# Side-chain changes in a minibinder against a bacterial type-4 uracil-DNA glycosylase

The target is a bacterial type-4 uracil-DNA glycosylase.

Target sequence: MDYWSARALLEWQAELGATEALCDAPVDRYALEQAAPKPKPGAAPAPPPKPKEADPAEVAQKAARGAASLPALRDALAAFDHCDLKRGARNLVFSDGQPGARVMIIGEAPGRDEDLQGKPFVGRAGQLLDRMLEAIGLSRAENVYITNVLPWRPPQNRDPLPAEIAMLTPFLERHVALAEPDILVLMGNISCQAVLGKRGITRLRGQWDQAWNKPVIPMFHPAYLLRQPAQKRLAWADLLELKARLGSLS

Starting binder sequence: SNETEEEDLQMIVNYFKEQIKIGKEILKSDNKKAKKRQAEQLDALLKFWEPAGFDENSDDPIIRKLSKEINALLKEIKKVLKELRSS

All structures and binding outcomes here are computed, not measured.

## Helix 2 and the loop beyond it

The first variant has glutamate in place of the binder's Phe48. This helix 2 ring lies against the target's Leu128, Met132, Lys232 and Trp236, and the residue also makes a backbone hydrogen bond with Lys232. The predicted call is a large loss of binding. The model cannot place the variant on the target with confidence, probably because a mostly nonpolar patch offers a carboxylate little in return for the water it must shed.

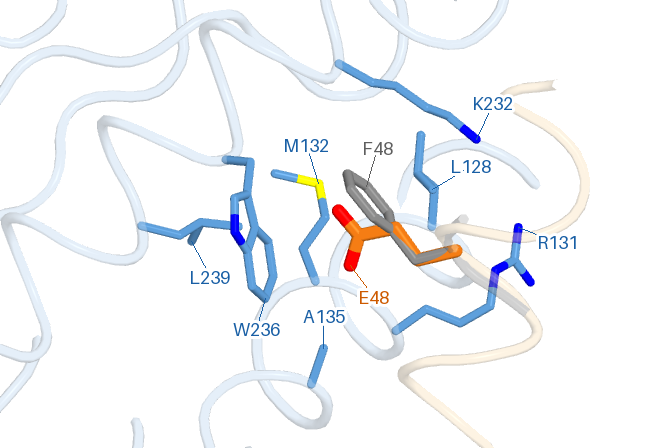
Glutamate in place of Phe48, overlaid on the earlier pose near target Leu128, Met132, Lys232 and Trp236, with the old side chain gray, the new one orange and target residues blue. Only one of the repeated predictions is pictured each time, with dashes for its possible hydrogen bonds; some don't hold up in repeat predictions, and the text doesn't count them.

Next comes tyrosine in place of Phe54, a binder loop residue that only grazes the target's Arg233. When this change enters the starting design, predicted binding declines sharply. No reliable pose emerges. So faint a contact does not explain why one added hydroxyl costs so much.

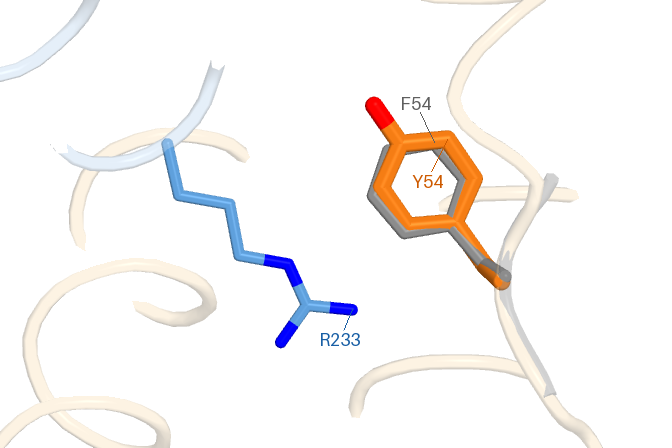
Tyrosine in place of Phe54, overlaid on the earlier pose beside target Arg233.

Glutamine in place of Ala44 lengthens a helix 2 side chain that nestles against the target's Arg131, Glu134 and Ala135. Per the model, binding drops far below that of the starting design, and the binder's placement becomes uncertain. The two helices likely approach closely enough here to admit a methyl group but not a glutamine.

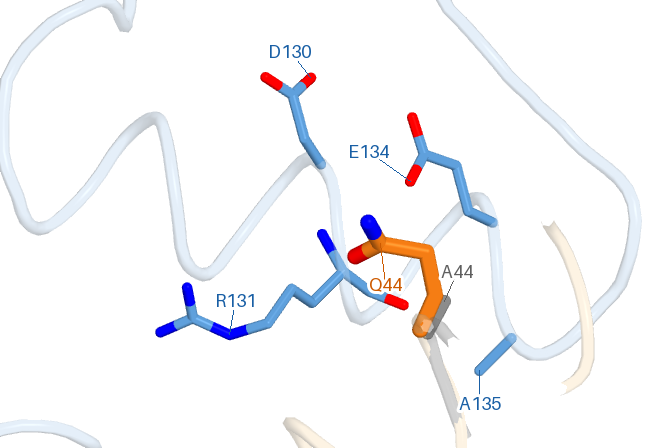
Glutamine in place of Ala44, overlaid on the earlier pose near target Arg131, Glu134 and Ala135.

One residue along, lysine goes in place of Leu45, which touches the target's Ala135 and Trp236. Relative to the starting design, computed binding deteriorates badly. The model finds no convincing complex, plausibly because a charged amine is a poor substitute for leucine against two nonpolar side chains.

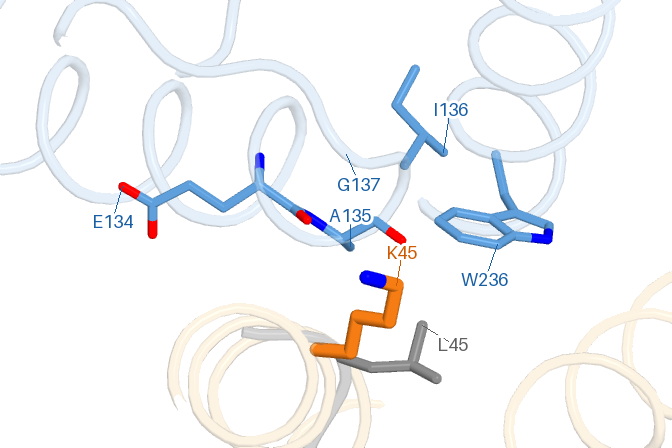
Lysine in place of Leu45, overlaid on the earlier pose near target Ala135 and Trp236.

Phenylalanine in place of Trp49 shrinks the aromatic group that rests on the target's Lys232, Arg233 and Trp236. The prediction is much weaker binding, with no dependable pose. A single ring may cover too little of the surface formed by Trp236 and the long stems of the two basic residues.

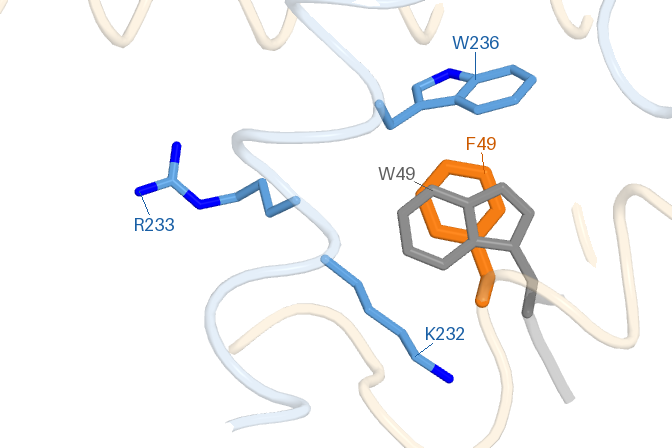
Phenylalanine in place of Trp49, with target Lys232, Arg233 and Trp236.

Now take valine in place of Gln41. The glutamine, also on helix 2, touches the target's Ala135 and hydrogen-bonds to its backbone. When valine is introduced, predicted binding improves greatly, and this variant becomes the best design so far. Val41 keeps the Ala135 contact without the hydrogen bond. A nonpolar side chain with few conformations probably suits this spot better than a flexible amide, whose hydrogen bond may not repay the cost of ordering it and stripping away its water.

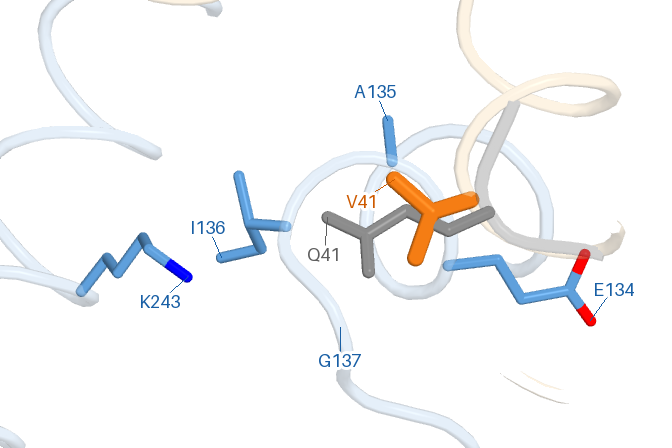
Valine in place of Gln41, with target Glu134, Ala135, Ile136 and Gly137.

With Val41 carried forward, the next variant has tryptophan in place of Phe48. In this background the phenylalanine contacts the target's Leu128, Met132 and Lys232. Per the model, binding moves steeply downward. Trp48 retains those contacts and the backbone hydrogen bond, and also reaches target Trp236. However, the binder shifts, taking its Val41 off target Ala135 and its Ala44 off target Arg131. The larger ring seems to fit only at the expense of the rest of helix 2.

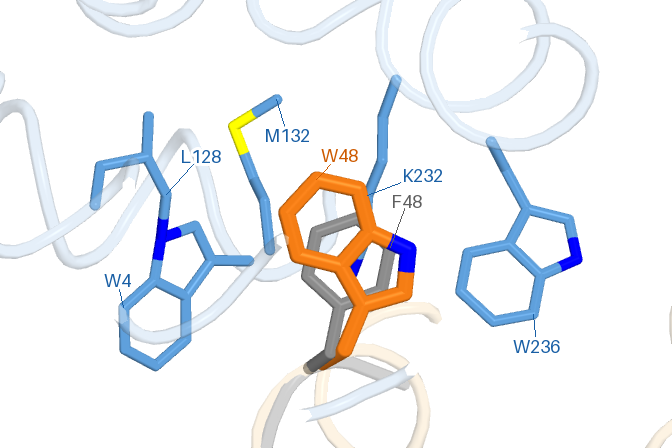
Tryptophan in place of Phe48, with the old binder overlaid on the new pose near target Leu128, Met132, Lys232 and Trp236.

Tyrosine in place of Trp49 replaces the indole lying across the target's Lys232, Arg233 and Trp236. Compared with the best design so far, predicted binding deteriorates severely, and the model cannot settle on a pose. Tyrosine fares as phenylalanine does, which suggests that the size and shape of the indole matter and that a hydroxyl cannot stand in for the second ring.

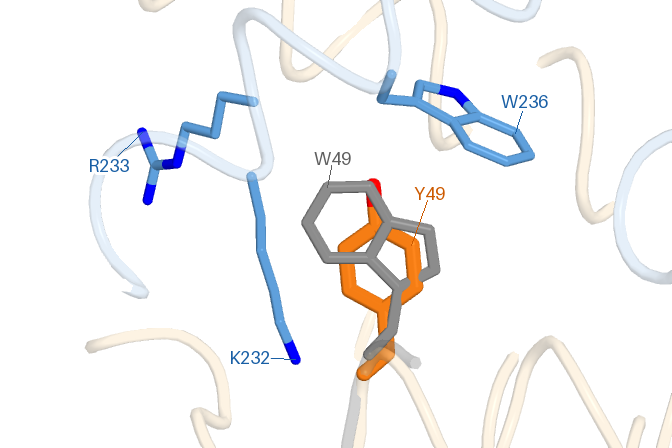
Tyrosine in place of Trp49, overlaid on the earlier pose with target Lys232, Arg233 and Trp236.

## The charged flank of helix 2

Glutamate in place of Lys47 reverses a binder charge. The lysine leans on the target's Arg131, bringing two positive groups close together. The computed verdict is reduced binding, so the lysine stays. Glu47 still touches Arg131 and even forms a salt bridge with it, so the contacts do not account for the loss. In general, an ion pair competes with hydration and need not be a net gain.

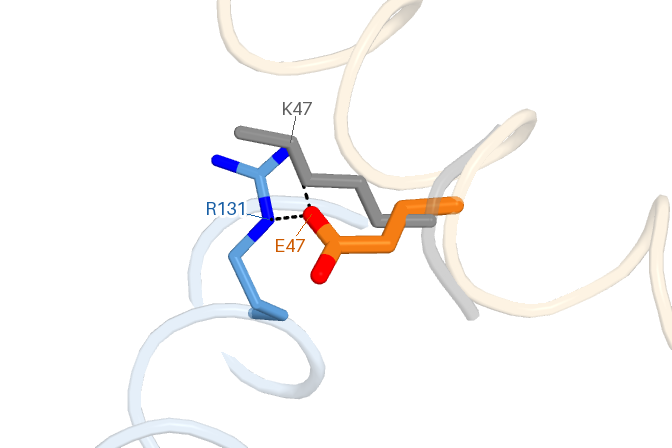
Glutamate in place of Lys47, beside target Arg131.

Lysine in place of Glu40 is the opposite reversal, at a residue that just brushes the target's Glu134. When it is added to the best design so far, modelled binding improves, and Lys40 is carried forward with Val41. The lysine has no persistent contact with the target. The benefit may be electrostatic, since the change removes a negative charge from the neighborhood of Glu134.

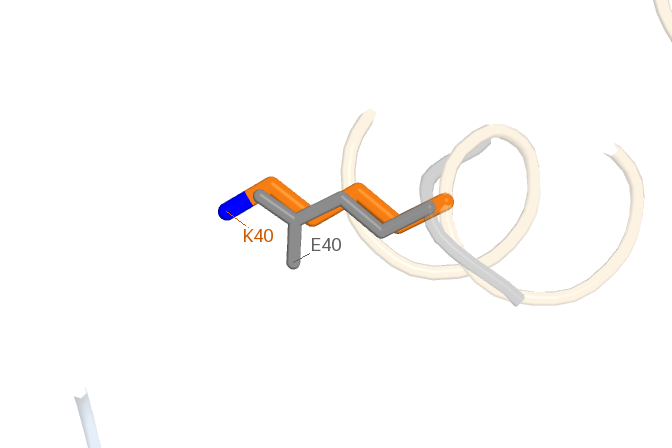
Lysine in place of Glu40, with no target residue near enough to draw.

## The loops on either side of helix 1

Threonine in place of Ser29 adds a methyl group to a binder loop residue that has no lasting contact with the target. Per the model, binding moves neither up nor down to any real extent, and the serine is kept. Thr29 does not engage the target either, which likely explains the indifference.

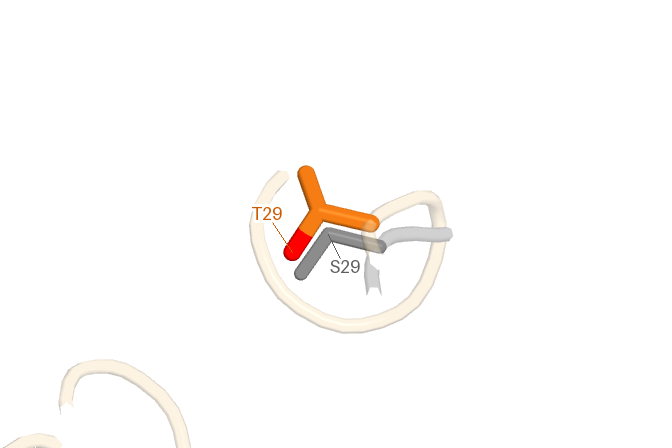
Threonine in place of Ser29, with no target residue within drawing range.

Aspartate in place of Glu3 shortens a side chain in the binder's N-terminal loop, which at this stage has no regular partner on the target. Relative to the best design so far, predicted binding is essentially unchanged, so Glu3 remains. Asp3 also lacks a partner and carries the same charge, so the target presumably sees little difference.

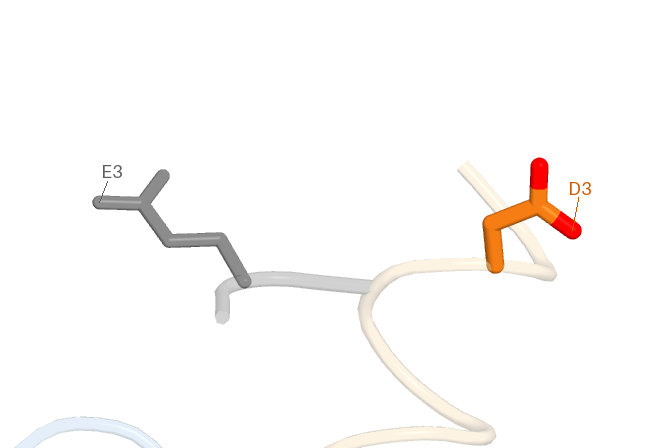
Aspartate in place of Glu3, with the old binder overlaid on the new pose and no target residue close enough to show.

## The target helix bearing Arg233 and Trp236

Tryptophan in place of Met11 alters a residue on binder helix 1 that sits against the target's Ala237 and Leu240. The predicted call is greatly reduced binding. The binder adopts a different pose, in which Trp11 meets target Arg233 instead. A bulky, rigid indole probably cannot occupy the space that a flexible methionine fits into.

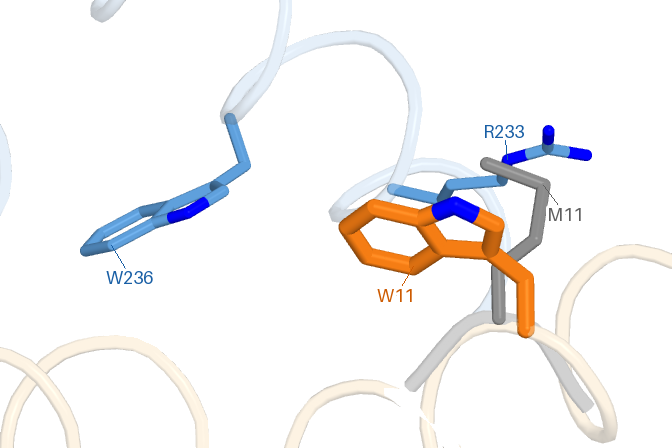
Tryptophan in place of Met11, with the old binder overlaid on the new pose near target Arg233 and Trp236.

Alanine in place of Leu45 trims the helix 2 side chain that spans the target's Ala135 and Trp236. With this change in the best design so far, predicted binding declines. Ala45 hardly reaches either residue, and the pose shifts: binder Met11 picks up target Trp236, while binder Tyr15 loses contact with target Ile136 and Lys243. Together with the lysine variant, this suggests that position 45 needs both nonpolar character and enough bulk to fill the gap.

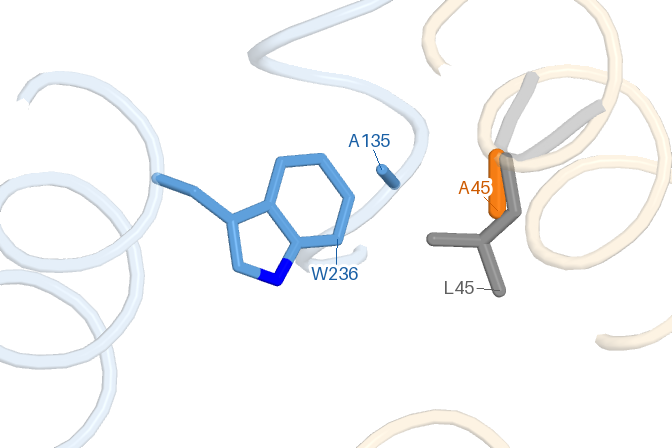
Alanine in place of Leu45, with target Ala135 and Trp236.

Back on helix 1, leucine goes in place of Asp8, which lies against the target's Arg233 and forms a salt bridge with it. Per the model, binding moves upward, and Leu8 joins Lys40 and Val41 in the best design so far. The leucine touches both Arg233 and the target's Leu234. The binder's Leu9 and Phe54 also settle against Arg233 as its Glu5 loses that packing, and its Glu3 comes near the like-charged target Asp238. Nonpolar contact around the arginine's stem and Leu234 appears to be worth more than the ion pair.

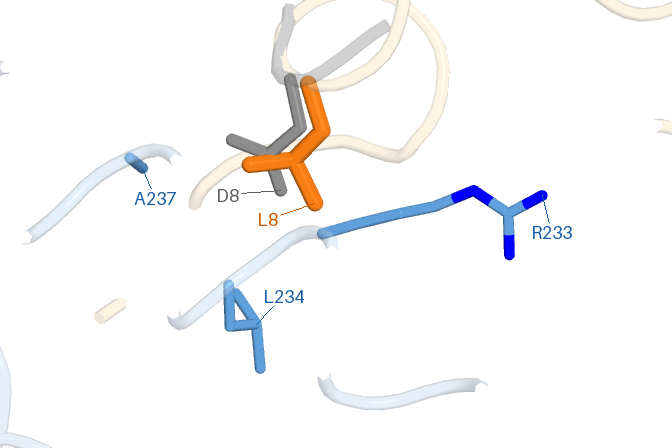
Leucine in place of Asp8, with target Arg233, Leu234 and Ala237.

## The edges near target Arg205 and Gly137

Tyrosine in place of Glu3 removes a binder charge that now forms a salt bridge with the target's Arg205 while sitting near its Asp238. Against the best design so far, computed binding stays about the same, and the change is not kept. Tyr3 rests on target Ala237. The lost attraction may be offset by the relieved repulsion and the new contact, or this loop may simply contribute little.

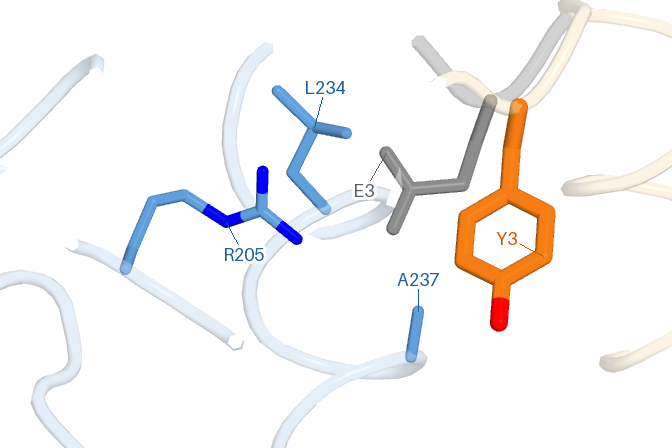
Tyrosine in place of Glu3, with target Arg205, Leu234 and Ala237.

Isoleucine in place of Val41 adds one carbon to the side chain touching the target's Ala135. The prediction is no appreciable effect on binding, so valine stays. Ile41 keeps the Ala135 contact and extends to target Gly137. Either branched nonpolar residue seems to meet the need here, with no evident reward for the extra reach.

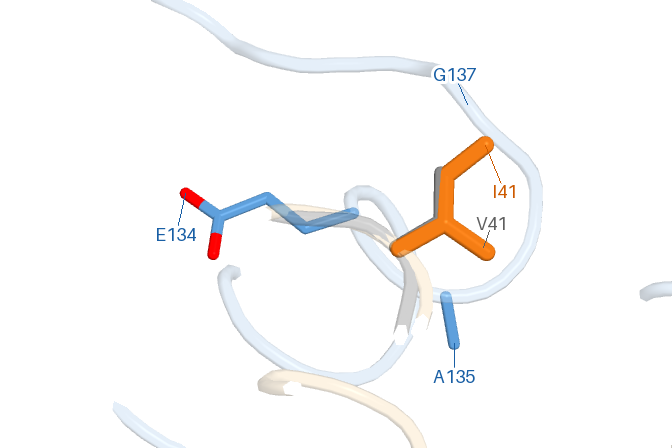
Isoleucine in place of Val41, with target Glu134, Ala135 and Gly137.

## The interface as a whole

The best design overall has leucine in place of Asp8, lysine in place of Glu40 and valine in place of Gln41. It is predicted to bind far better than the starting design, and its interface is modelled with confidence.

Final binder sequence: SNETEEELLQMIVNYFKEQIKIGKEILKSDNKKAKKRQAKVLDALLKFWEPAGFDENSDDPIIRKLSKEINALLKEIKKVLKELRSS

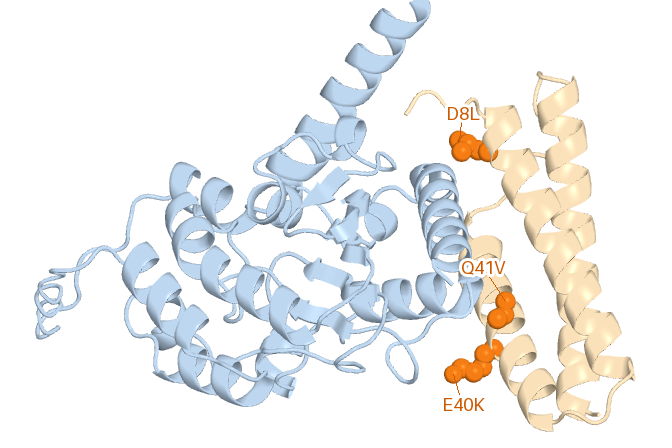
The whole final complex, with the target pale blue, the binder pale orange and the side chains that differ from the start as orange spheres.

The predictions favor a binder that lays a closely fitted nonpolar face across two helical stretches of the target, Leu128 to Ile136 and Lys232 to Lys243. Binder helix 2 carries much of that face. It does best with valine or isoleucine at 41, a small alanine at 44, leucine at 45, phenylalanine at 48 and the full tryptophan ring at 49.

On binder helix 1, the model prefers leucine at 8, against target Arg233 and Leu234, and methionine over tryptophan at 11. Binder Tyr15 is never varied, but it hydrogen-bonds to the backbone of target Ala135 and touches Ile136, Trp236, Leu240 and Lys243, so it looks worth keeping. Elsewhere on the binder, lysine is favored over glutamate at 40 and 47, and phenylalanine over tyrosine at 54. Positions 3 and 29 are indifferent to the changes tried.

The predictions argue against putting charge at binder positions 45 or 48, adding bulk at 11, 44 or 48, and shrinking the side chains at 45 or 49. They also warn against choosing a residue just for a polar contact: at 8, 41 and 47, the side chain that makes a salt bridge or hydrogen bond with the target is the less favored one.